Engineer: The surface our binder covers is mostly β-strand, on small ribosomal subunit protein uS17 from the Patescibacteria group. The binder is an antibody Fv.

The target sequence is: MSKVSTAATTEQPKIGGRQFNGTVVSDKNDKTIVVKVESIKQHPKYHKRYTVSRRFKVHDEKNEYHVGDKVVFVECRPLSRDKRWRVSHKI

The starting design is: VH: QVQLVESGGVVVQPGGSLRLSCAASGFTFSKHYMHWVRQAPGKGLEWVSLITDKRGETHYSDSVKGRFTISRDNSKNSLYLQMNSLRTEDTALYYCAKLTFFISPDDLEDAWGQGTLVTVSS VL: QSVLTQPPSASGTPGQRVTISCSGSSANTVLPFVNWYQHLPGTAPKLLIYSNNYRASGVPDRFSGSKSGTSASLAISGLQSEDEADYYCAAHLPEGRYVFGGGTKLTVL

A model of the two together, with the target as the first chain:
Amino acid sequence: MSKVSTAATTEQPKIGGRQFNGTVVSDKNDKTIVVKVESIKQHPKYHKRYTVSRRFKVHDEKNEYHVGDKVVFVECRPLSRDKRWRVSHKI
Amino acid sequence: QVQLVESGGVVVQPGGSLRLSCAASGFTFSKHYMHWVRQAPGKGLEWVSLITDKRGETHYSDSVKGRFTISRDNSKNSLYLQMNSLRTEDTALYYCAKLTFFISPDDLEDAWGQGTLVTVSS
Amino acid sequence: QSVLTQPPSASGTPGQRVTISCSGSSANTVLPFVNWYQHLPGTAPKLLIYSNNYRASGVPDRFSGSKSGTSASLAISGLQSEDEADYYCAAHLPEGRYVFGGGTKLTVL
């Protein structure tokens, strides 16, 4: 249990960093999950609402999150070129 | 139309046990997290417990952990709360609820029952 | 004490704008996503705002939510007598927990 706190580790979130919530859609890579985040947007001209989605590569140090899990994740210092997010908690 | 109907609230003695039920209709029950929320007389809302969708993971508030057990039967669209070792402070109106956390368009709306009253009294 | 702190009461006169705050304790680092509920006695709670600032279906646009740092706020503009109710913030916390704030009783004078 090397990194157990939300403080004082390389996984620590950036102060003022962004948060998102979404559903895990892939957990097949070591220490990495893919989380789908959906947003509701309103078309500026037609005013009707529509859903857009985005996928994030999110760090999972202990491989504890799986497809279908609903998670909140936070911005952190980059862990790799493509990975600047870590899981905060599961809901 | 989405509907949640609680039942099973009665007067029980301290130390007793009681099982609450909630019948769900109008939505795909097995795809949604389900919750129990209570309100003691003169008090605010208190979250009690949740059970996740088909994976069936459970979580509890500290006030009930070890005494209460949430469960679901997806074939009957039913949610349950088994309450053991009841205390007078467990006296409350107990709501069954589908609470939103924005994940997808299907999770944008809450559903709540009207509550079932549990009274724990000598 | 609730993890989410709200003032126990608030008041205003018809037509005014009233805000209700919701803040996390310093022991919790960052408020996640905040929901707001209206609760009228004798009825089930009603979702007003989800995910910090989205209005639930059928909620008038005079209700709005915002979040800044560890604090969230519900604003009610054009206050009406029917807005007299209890108001709760709520959030998911780590380890699958959910929490309501202590509630704010809004009185319309």

What meets what?

Analyst: All structures and outcomes here are computed by prediction, and none is measured. Numbering runs sequentially along each chain. Binder residues carry VH or VL, and the others are the target's.

VH Y33 lies against target K70 and I91, while VH D53, VH R55 and VH E57 form salt bridges with K70, D69 and K90, respectively. CDR-H3 stretches from I91 across to I40 and T51. VL F33 covers Q19, F20, N21 and V72, and CDR-L3 meets H89 and I91. Each trial is compared with the reference, the best design so far.

Engineer: The first trial combines VH F102S, VL F33Q and VL L93N. VH F102 rests on E38, S39 and I40, VL F33 covers the patch around F20, and VL L93 grazes H89 and K90. Do these changes impair binding?

Analyst: Yes, predicted binding is impaired, and no reliable pose emerges. Replacing two aromatic rings with smaller polar groups probably sacrifices buried surface, though no single change can be blamed.

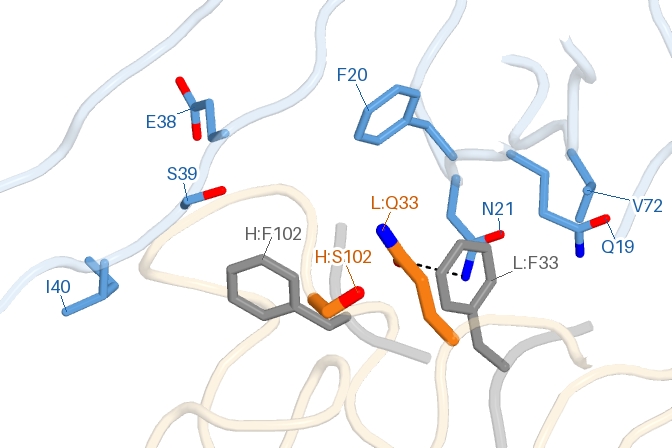
VL F33Q and VH F102S near target F20, V72 and I40, with old side chains gray, new ones orange and target residues blue. Each close-up shows one of several predicted models, with close polar atoms joined by dashes; a bond that most other predictions lack is treated as absent in the text.

Engineer: Next, VH I103D accompanies VL F33Q. The isoleucine leans on K70, and the phenylalanine on Q19 through N21 and V72. Beneficial, detrimental or neutral?

Analyst: Detrimental in the prediction, with the binder's placement uncertain. Aspartate might seem a good partner for lysine, but lysine's long hydrocarbon stem also suits nonpolar neighbours. Losing the VL ring could equally account for the result.

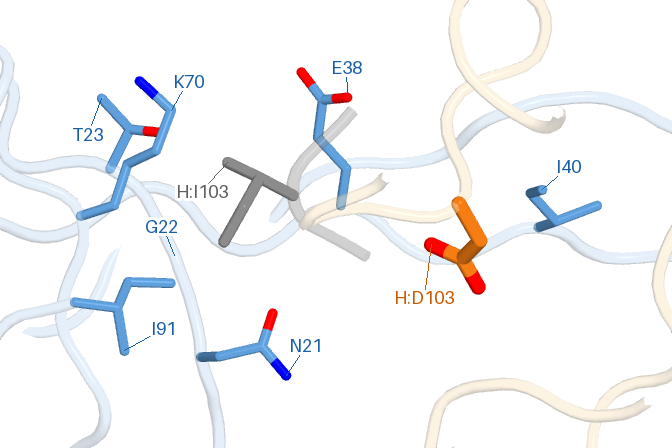
VH I103D, laid onto the earlier design's pose, near target G22, E38 and K70.

Engineer: VL T29V changes a residue with no stable contact, and VL P94E one that sits against H89. Would you expect the pair to help engagement?

Analyst: No, predicted engagement seems unaffected. VL E94 still meets H89, so that contact apparently does not require proline. The pose shifts: VH F101 leaves N21 for K70, VH Y33 loses its packing on K70, and VH R55 nears the like-charged K90.

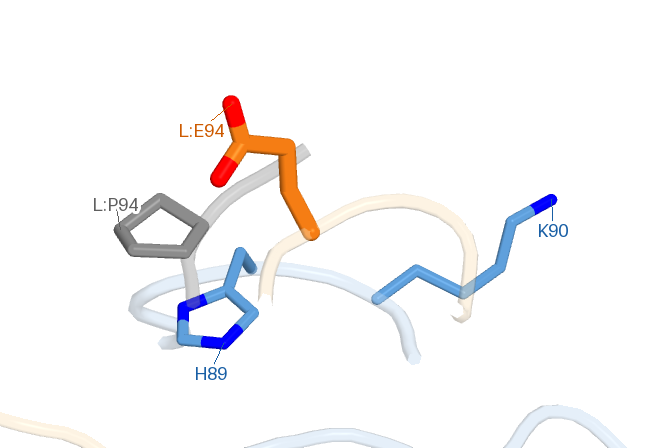
VL P94E beside target H89 and K90.

Engineer: VH F102Y adds a hydroxyl to the ring on E38, S39 and I40, and VL L93I reshapes a residue skimming H89 and K90. Is this predicted to be an improvement?

Analyst: No, roughly equal. VH Y102 holds no consistent contact, and VL I93 only brushes H89. K70 loses VH Y33 and its salt bridge with VH D53 but gains VH F101, so rearrangement may offset the losses.

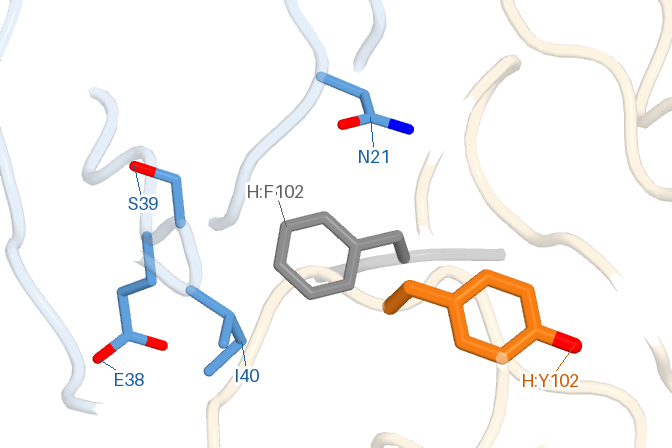
VH F102Y with target N21, E38, S39 and I40.

Engineer: VH Y33W enlarges the CDR-H1 residue that contacts K70 and I91 and hydrogen-bonds to the I91 backbone. Where does it land relative to the reference?

Analyst: On par, as modelled. Tryptophan still covers both residues, although the hydrogen bond disappears, as does the salt bridge from VH D53. Its broader ring may compensate.

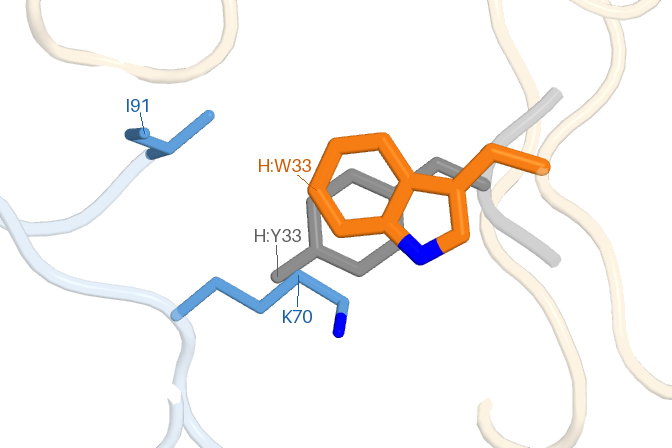
VH Y33W beside target K70 and I91.

Engineer: VH L108T shortens a CDR-H3 side chain resting on I40. Does it impair binding?

Analyst: No, predicted binding is left intact. Threonine has no lasting target contact, and the backbone hydrogen bond from VL L31 to Q19 also goes. Both interactions appear dispensable.

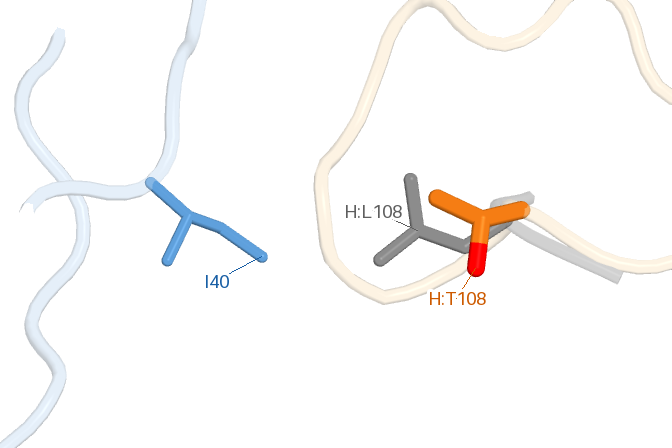
VH L108T with target I40.

Engineer: Now take VH Y33R with VL Y50R. The first tyrosine holds K70 and I91, and the second, in the framework, just reaches I40. Which label fits?

Analyst: Neutral, by prediction. VH R33 gives up the packing but keeps the hydrogen bond to the I91 backbone, while VL R50 finds no regular partner. VH K54 gains a hydrogen bond to the V67 backbone, which may help balance the loss of the VH D53 salt bridge.

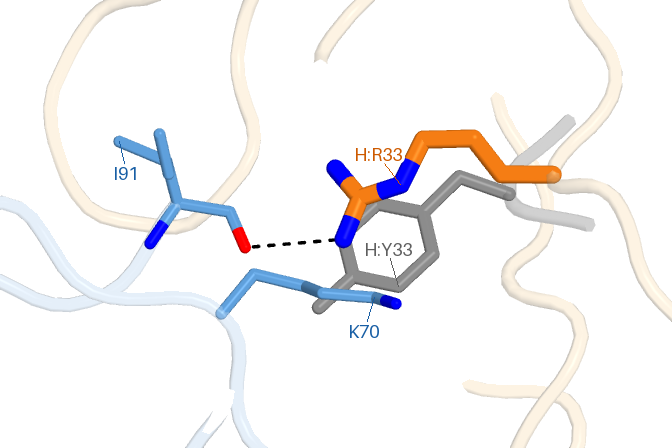
VH Y33R beside target K70 and I91.

Engineer: VH I103Q and VH P105R replace residues lying on K70 and T51, respectively, and VL P32E replaces one grazing Q19 and H89. Should they help engagement?

Analyst: No, they are expected to hinder it, and the pose is too uncertain to read. Prolines restrict the backbone, so removing two may loosen the loops, and all three substitutions trade nonpolar surface for groups that are costly to bury.

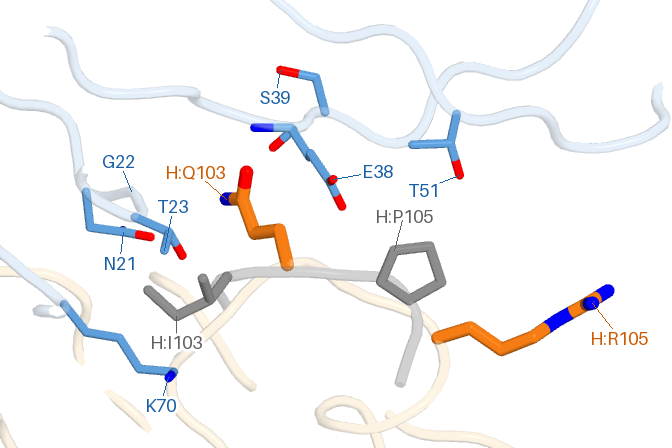
VH I103Q and VH P105R, laid onto the earlier design's pose, near target E38, T51 and K70.

Engineer: In CDR-L3 we have VL L93F, VL P94N and VL G96N. The leucine brushes H89 and K90, the proline rests on H89, and the glycine skims K90. Is this a predicted improvement?

Analyst: No, about equal. VL F93 grazes H89, VL N94 keeps the H89 contact, and VL N96 adds one with I91, while VH F101 loses N21. This stretch seems tolerant, and an added contact need not bring a gain.

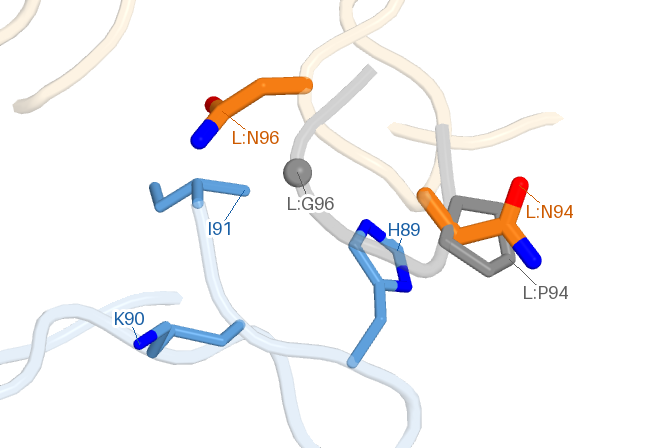
VL P94N and VL G96N near target H89, K90 and I91.

Engineer: In CDR-L1, VL P32Q alters a light touch on Q19 and H89, and VL F33S replaces the ring over Q19, F20, N21 and V72. Where does this variant land?

Analyst: Below the reference in the prediction, without a dependable pose. Every variant lacking VL F33 has fared this way, which suggests that the patch needs a broad nonpolar cover, though that residue is never changed alone.

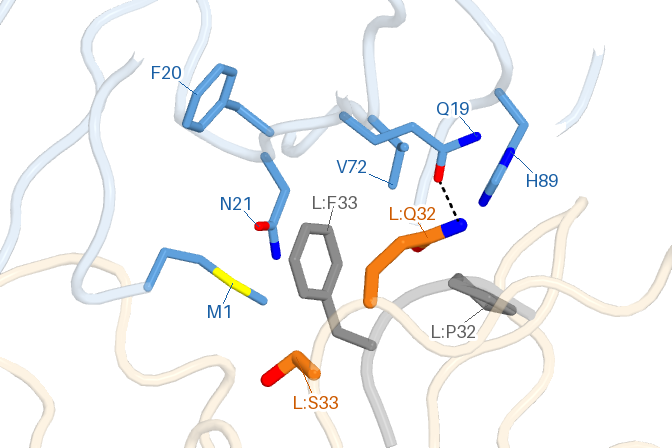
VL F33S and VL P32Q near target Q19, F20, N21, V72 and H89.

Engineer: Next come VL V30I, VL L93D and VL P94K. The valine just reaches Q19, the leucine brushes H89 and K90, and the proline lies on H89. Is binding impaired?

Analyst: No, predicted binding improves, and this variant replaces the starting design as the reference. VL I30 still grazes Q19, VL D93 skims H89 and I91, and VL K94 rests on H89. Farther off, VH I103 gains E38 and VL Y54 gains I40, while VL L31 loses its hydrogen bond to Q19. The benefit may come from the Fv settling differently, but it belongs to the three changes jointly.

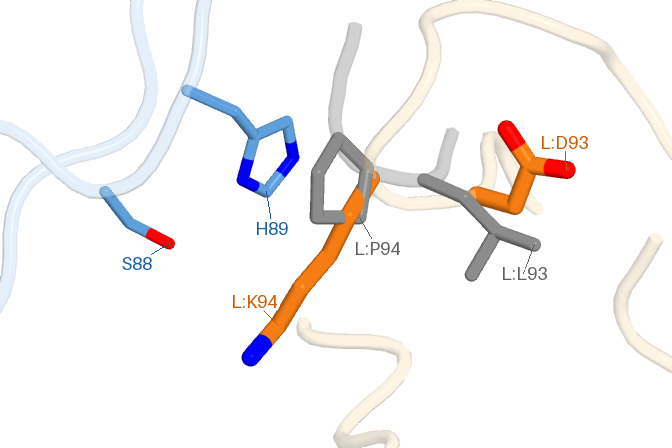
VL P94K and VL L93D beside target S88 and H89.

Engineer: VL H92Y and VL K94S change the residues against I91 and H89, respectively. Beneficial, detrimental or neutral?

Analyst: Detrimental, as computed. Both new side chains keep those partners, and VH F101 adds a contact with K70, so the contacts do not explain the decline.

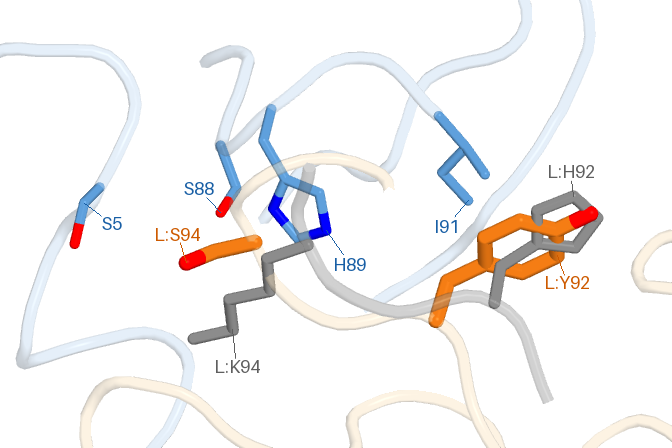
VL K94S and VL H92Y near target S88, H89 and I91.

Engineer: VH Y33F removes the hydroxyl from the ring on K70 and I91. With it come VH L108Q, at the I40 contact, and VL D93L, which restores leucine where aspartate grazes H89 and I91. Would you expect them to help?

Analyst: No, they should hinder engagement, according to the prediction. VH F33 still touches I91 but loses both K70 and the backbone hydrogen bond. VH Q108 stays on I40, and VL L93 brushes H89. The missing hydroxyl is a plausible cause, though the other changes may contribute.

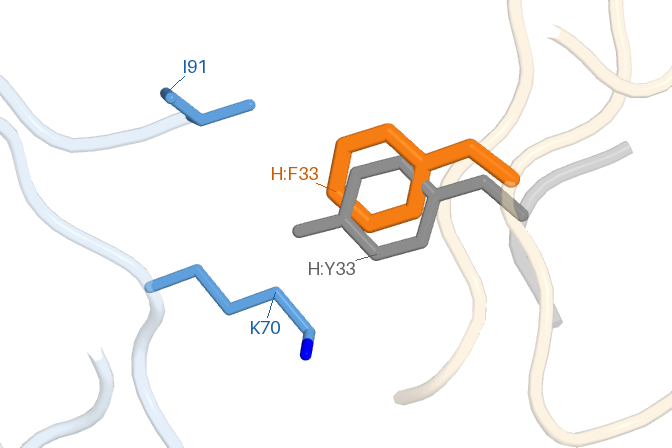
VH Y33F beside target K70 and I91.

Engineer: VH Y33D, alone, puts an acid in place of that same tyrosine on K70 and I91. Is it predicted to improve on the reference?

Analyst: No, it is a large predicted step backward, with no trustworthy pose. Despite the nearby lysine, aspartate is probably too short to supply either the packing that tryptophan keeps or the hydrogen bond that arginine keeps.

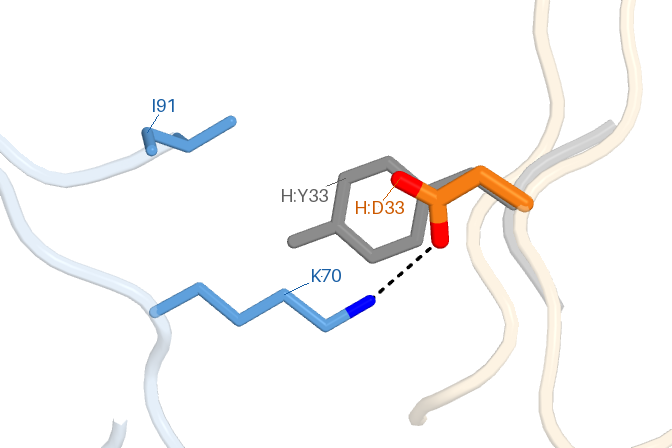
VH Y33D with target K70 and I91.

Engineer: Consider VH K31N, VH F102M and VH S104N. The lysine has no stable contact, the serine grazes E38, and in this reference the phenylalanine lies on N21, G22, K70 and I91. Where does the variant land?

Analyst: Above the reference, as modelled, so all three changes carry forward. VH M102 covers N21, G22 and K70, and neither asparagine holds a contact. Flexible methionine may fit this surface better than a rigid ring, but its effect is not isolated. The gain comes despite VH E57 approaching the like-charged D69.

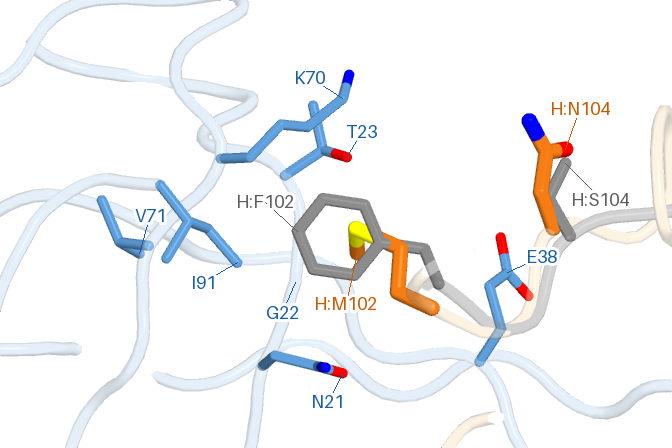
VH F102M and VH S104N near target N21, G22, E38 and K70.

Engineer: VH T100V swaps a hydroxyl for a methyl at a CDR-H3 position with no consistent target contact. Does it impair binding?

Analyst: No, it improves predicted binding and joins the reference. Valine has no consistent contact either, so the interface offers no direct explanation. It might help support the loop's shape.

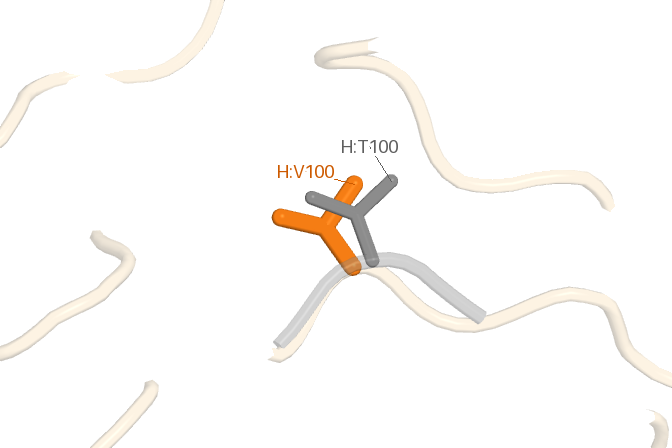
VH T100V, with no target residue close enough to be drawn.

Engineer: VH F29I changes a CDR-H1 residue with no regular target partner, and VL Y54L changes the CDR-L2 residue on I40. Which label do you choose?

Analyst: Beneficial in the prediction, and both enter the reference. VH I29 still has no partner, and VL L54 only brushes I40. Reduced contact does not account for a gain, although a subtle adjustment of the loops might.

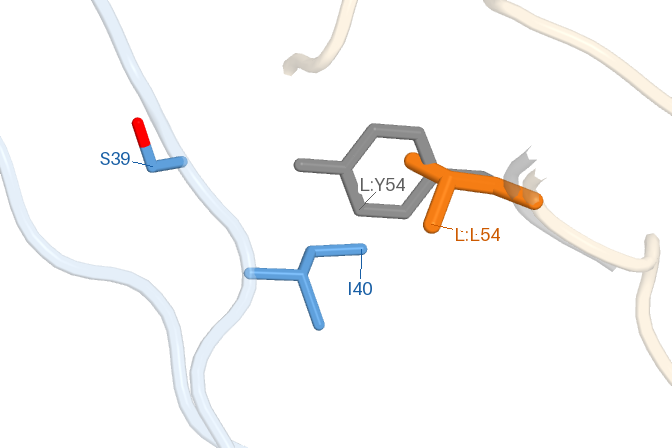
VL Y54L beside target S39 and I40.

Engineer: Now combine VH Y33N, VH D53E and VL K94S. The tyrosine holds K70 and I91, the CDR-H2 aspartate forms a salt bridge with K70, and the lysine rests on H89. Should these help engagement?

Analyst: No, they are predicted to hinder it severely, and no pose is convincing. Asparagine is short like aspartate, so the loss of VH Y33 is a likely cause, though lengthening the acid or shortening the lysine could add to it.

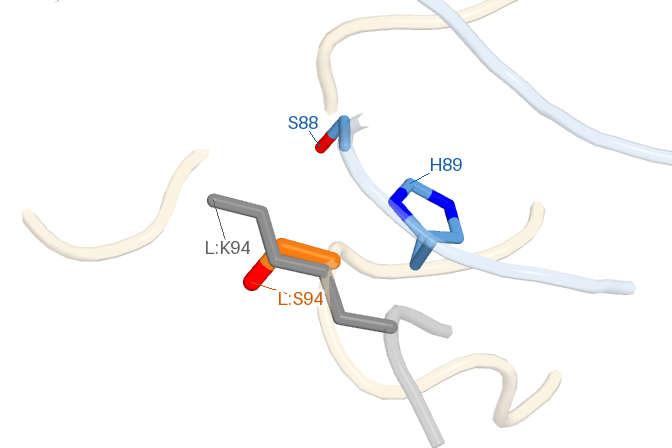
VL K94S beside target S88 and H89.

Engineer: Which design is best overall?

Analyst: The one carrying VH F29I, VH K31N, VH T100V, VH F102M and VH S104N, with VL V30I, VL Y54L, VL L93D and VL P94K. It is predicted to be far better than the start, and its interface is modelled with confidence.

Its sequence is: VH: QVQLVESGGVVVQPGGSLRLSCAASGFTISNHYMHWVRQAPGKGLEWVSLITDKRGETHYSDSVKGRFTISRDNSKNSLYLQMNSLRTEDTALYYCAKLVFMINPDDLEDAWGQGTLVTVSS VL: QSVLTQPPSASGTPGQRVTISCSGSSANTILPFVNWYQHLPGTAPKLLIYSNNLRASGVPDRFSGSKSGTSASLAISGLQSEDEADYYCAAHDKEGRYVFGGGTKLTVL

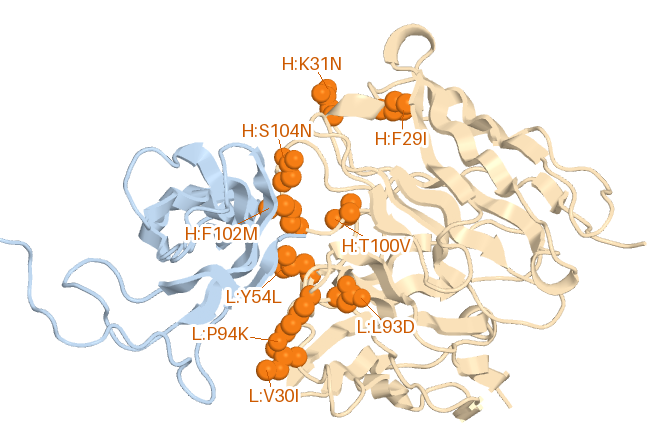
The whole final complex, with the target pale blue, the binder pale orange and side chains that differ from the start as orange spheres.

Engineer: What does this target want from a binder?

Analyst: The predictions favor two aromatic anchors: VH Y33, covering K70 and I91 and hydrogen-bonding to the I91 backbone, and VL F33, covering Q19, F20, N21 and V72. They also favor nonpolar side chains in CDR-H3. In the best design, VH F101 lies on K70 and I91, VH M102 on N21, G22 and K70, VH I103 on E38 through I40, and VH P105 on E38 and T51. Valine is preferred to threonine at VH position 100, even without a target contact.

Charged CDR-H2 residues complement D69, K70 and K90, although some variants lose the K70 salt bridge at no net cost. VL H92 meets I91, and VL K94 meets H89 from a position that accepts several side chains, though both variants with serine there fare worse.

The predictions argue most clearly against a short polar residue at VH position 33. On the evidence of combined changes, they also advise against polar replacements for VL F33, VH I103 and VH P105.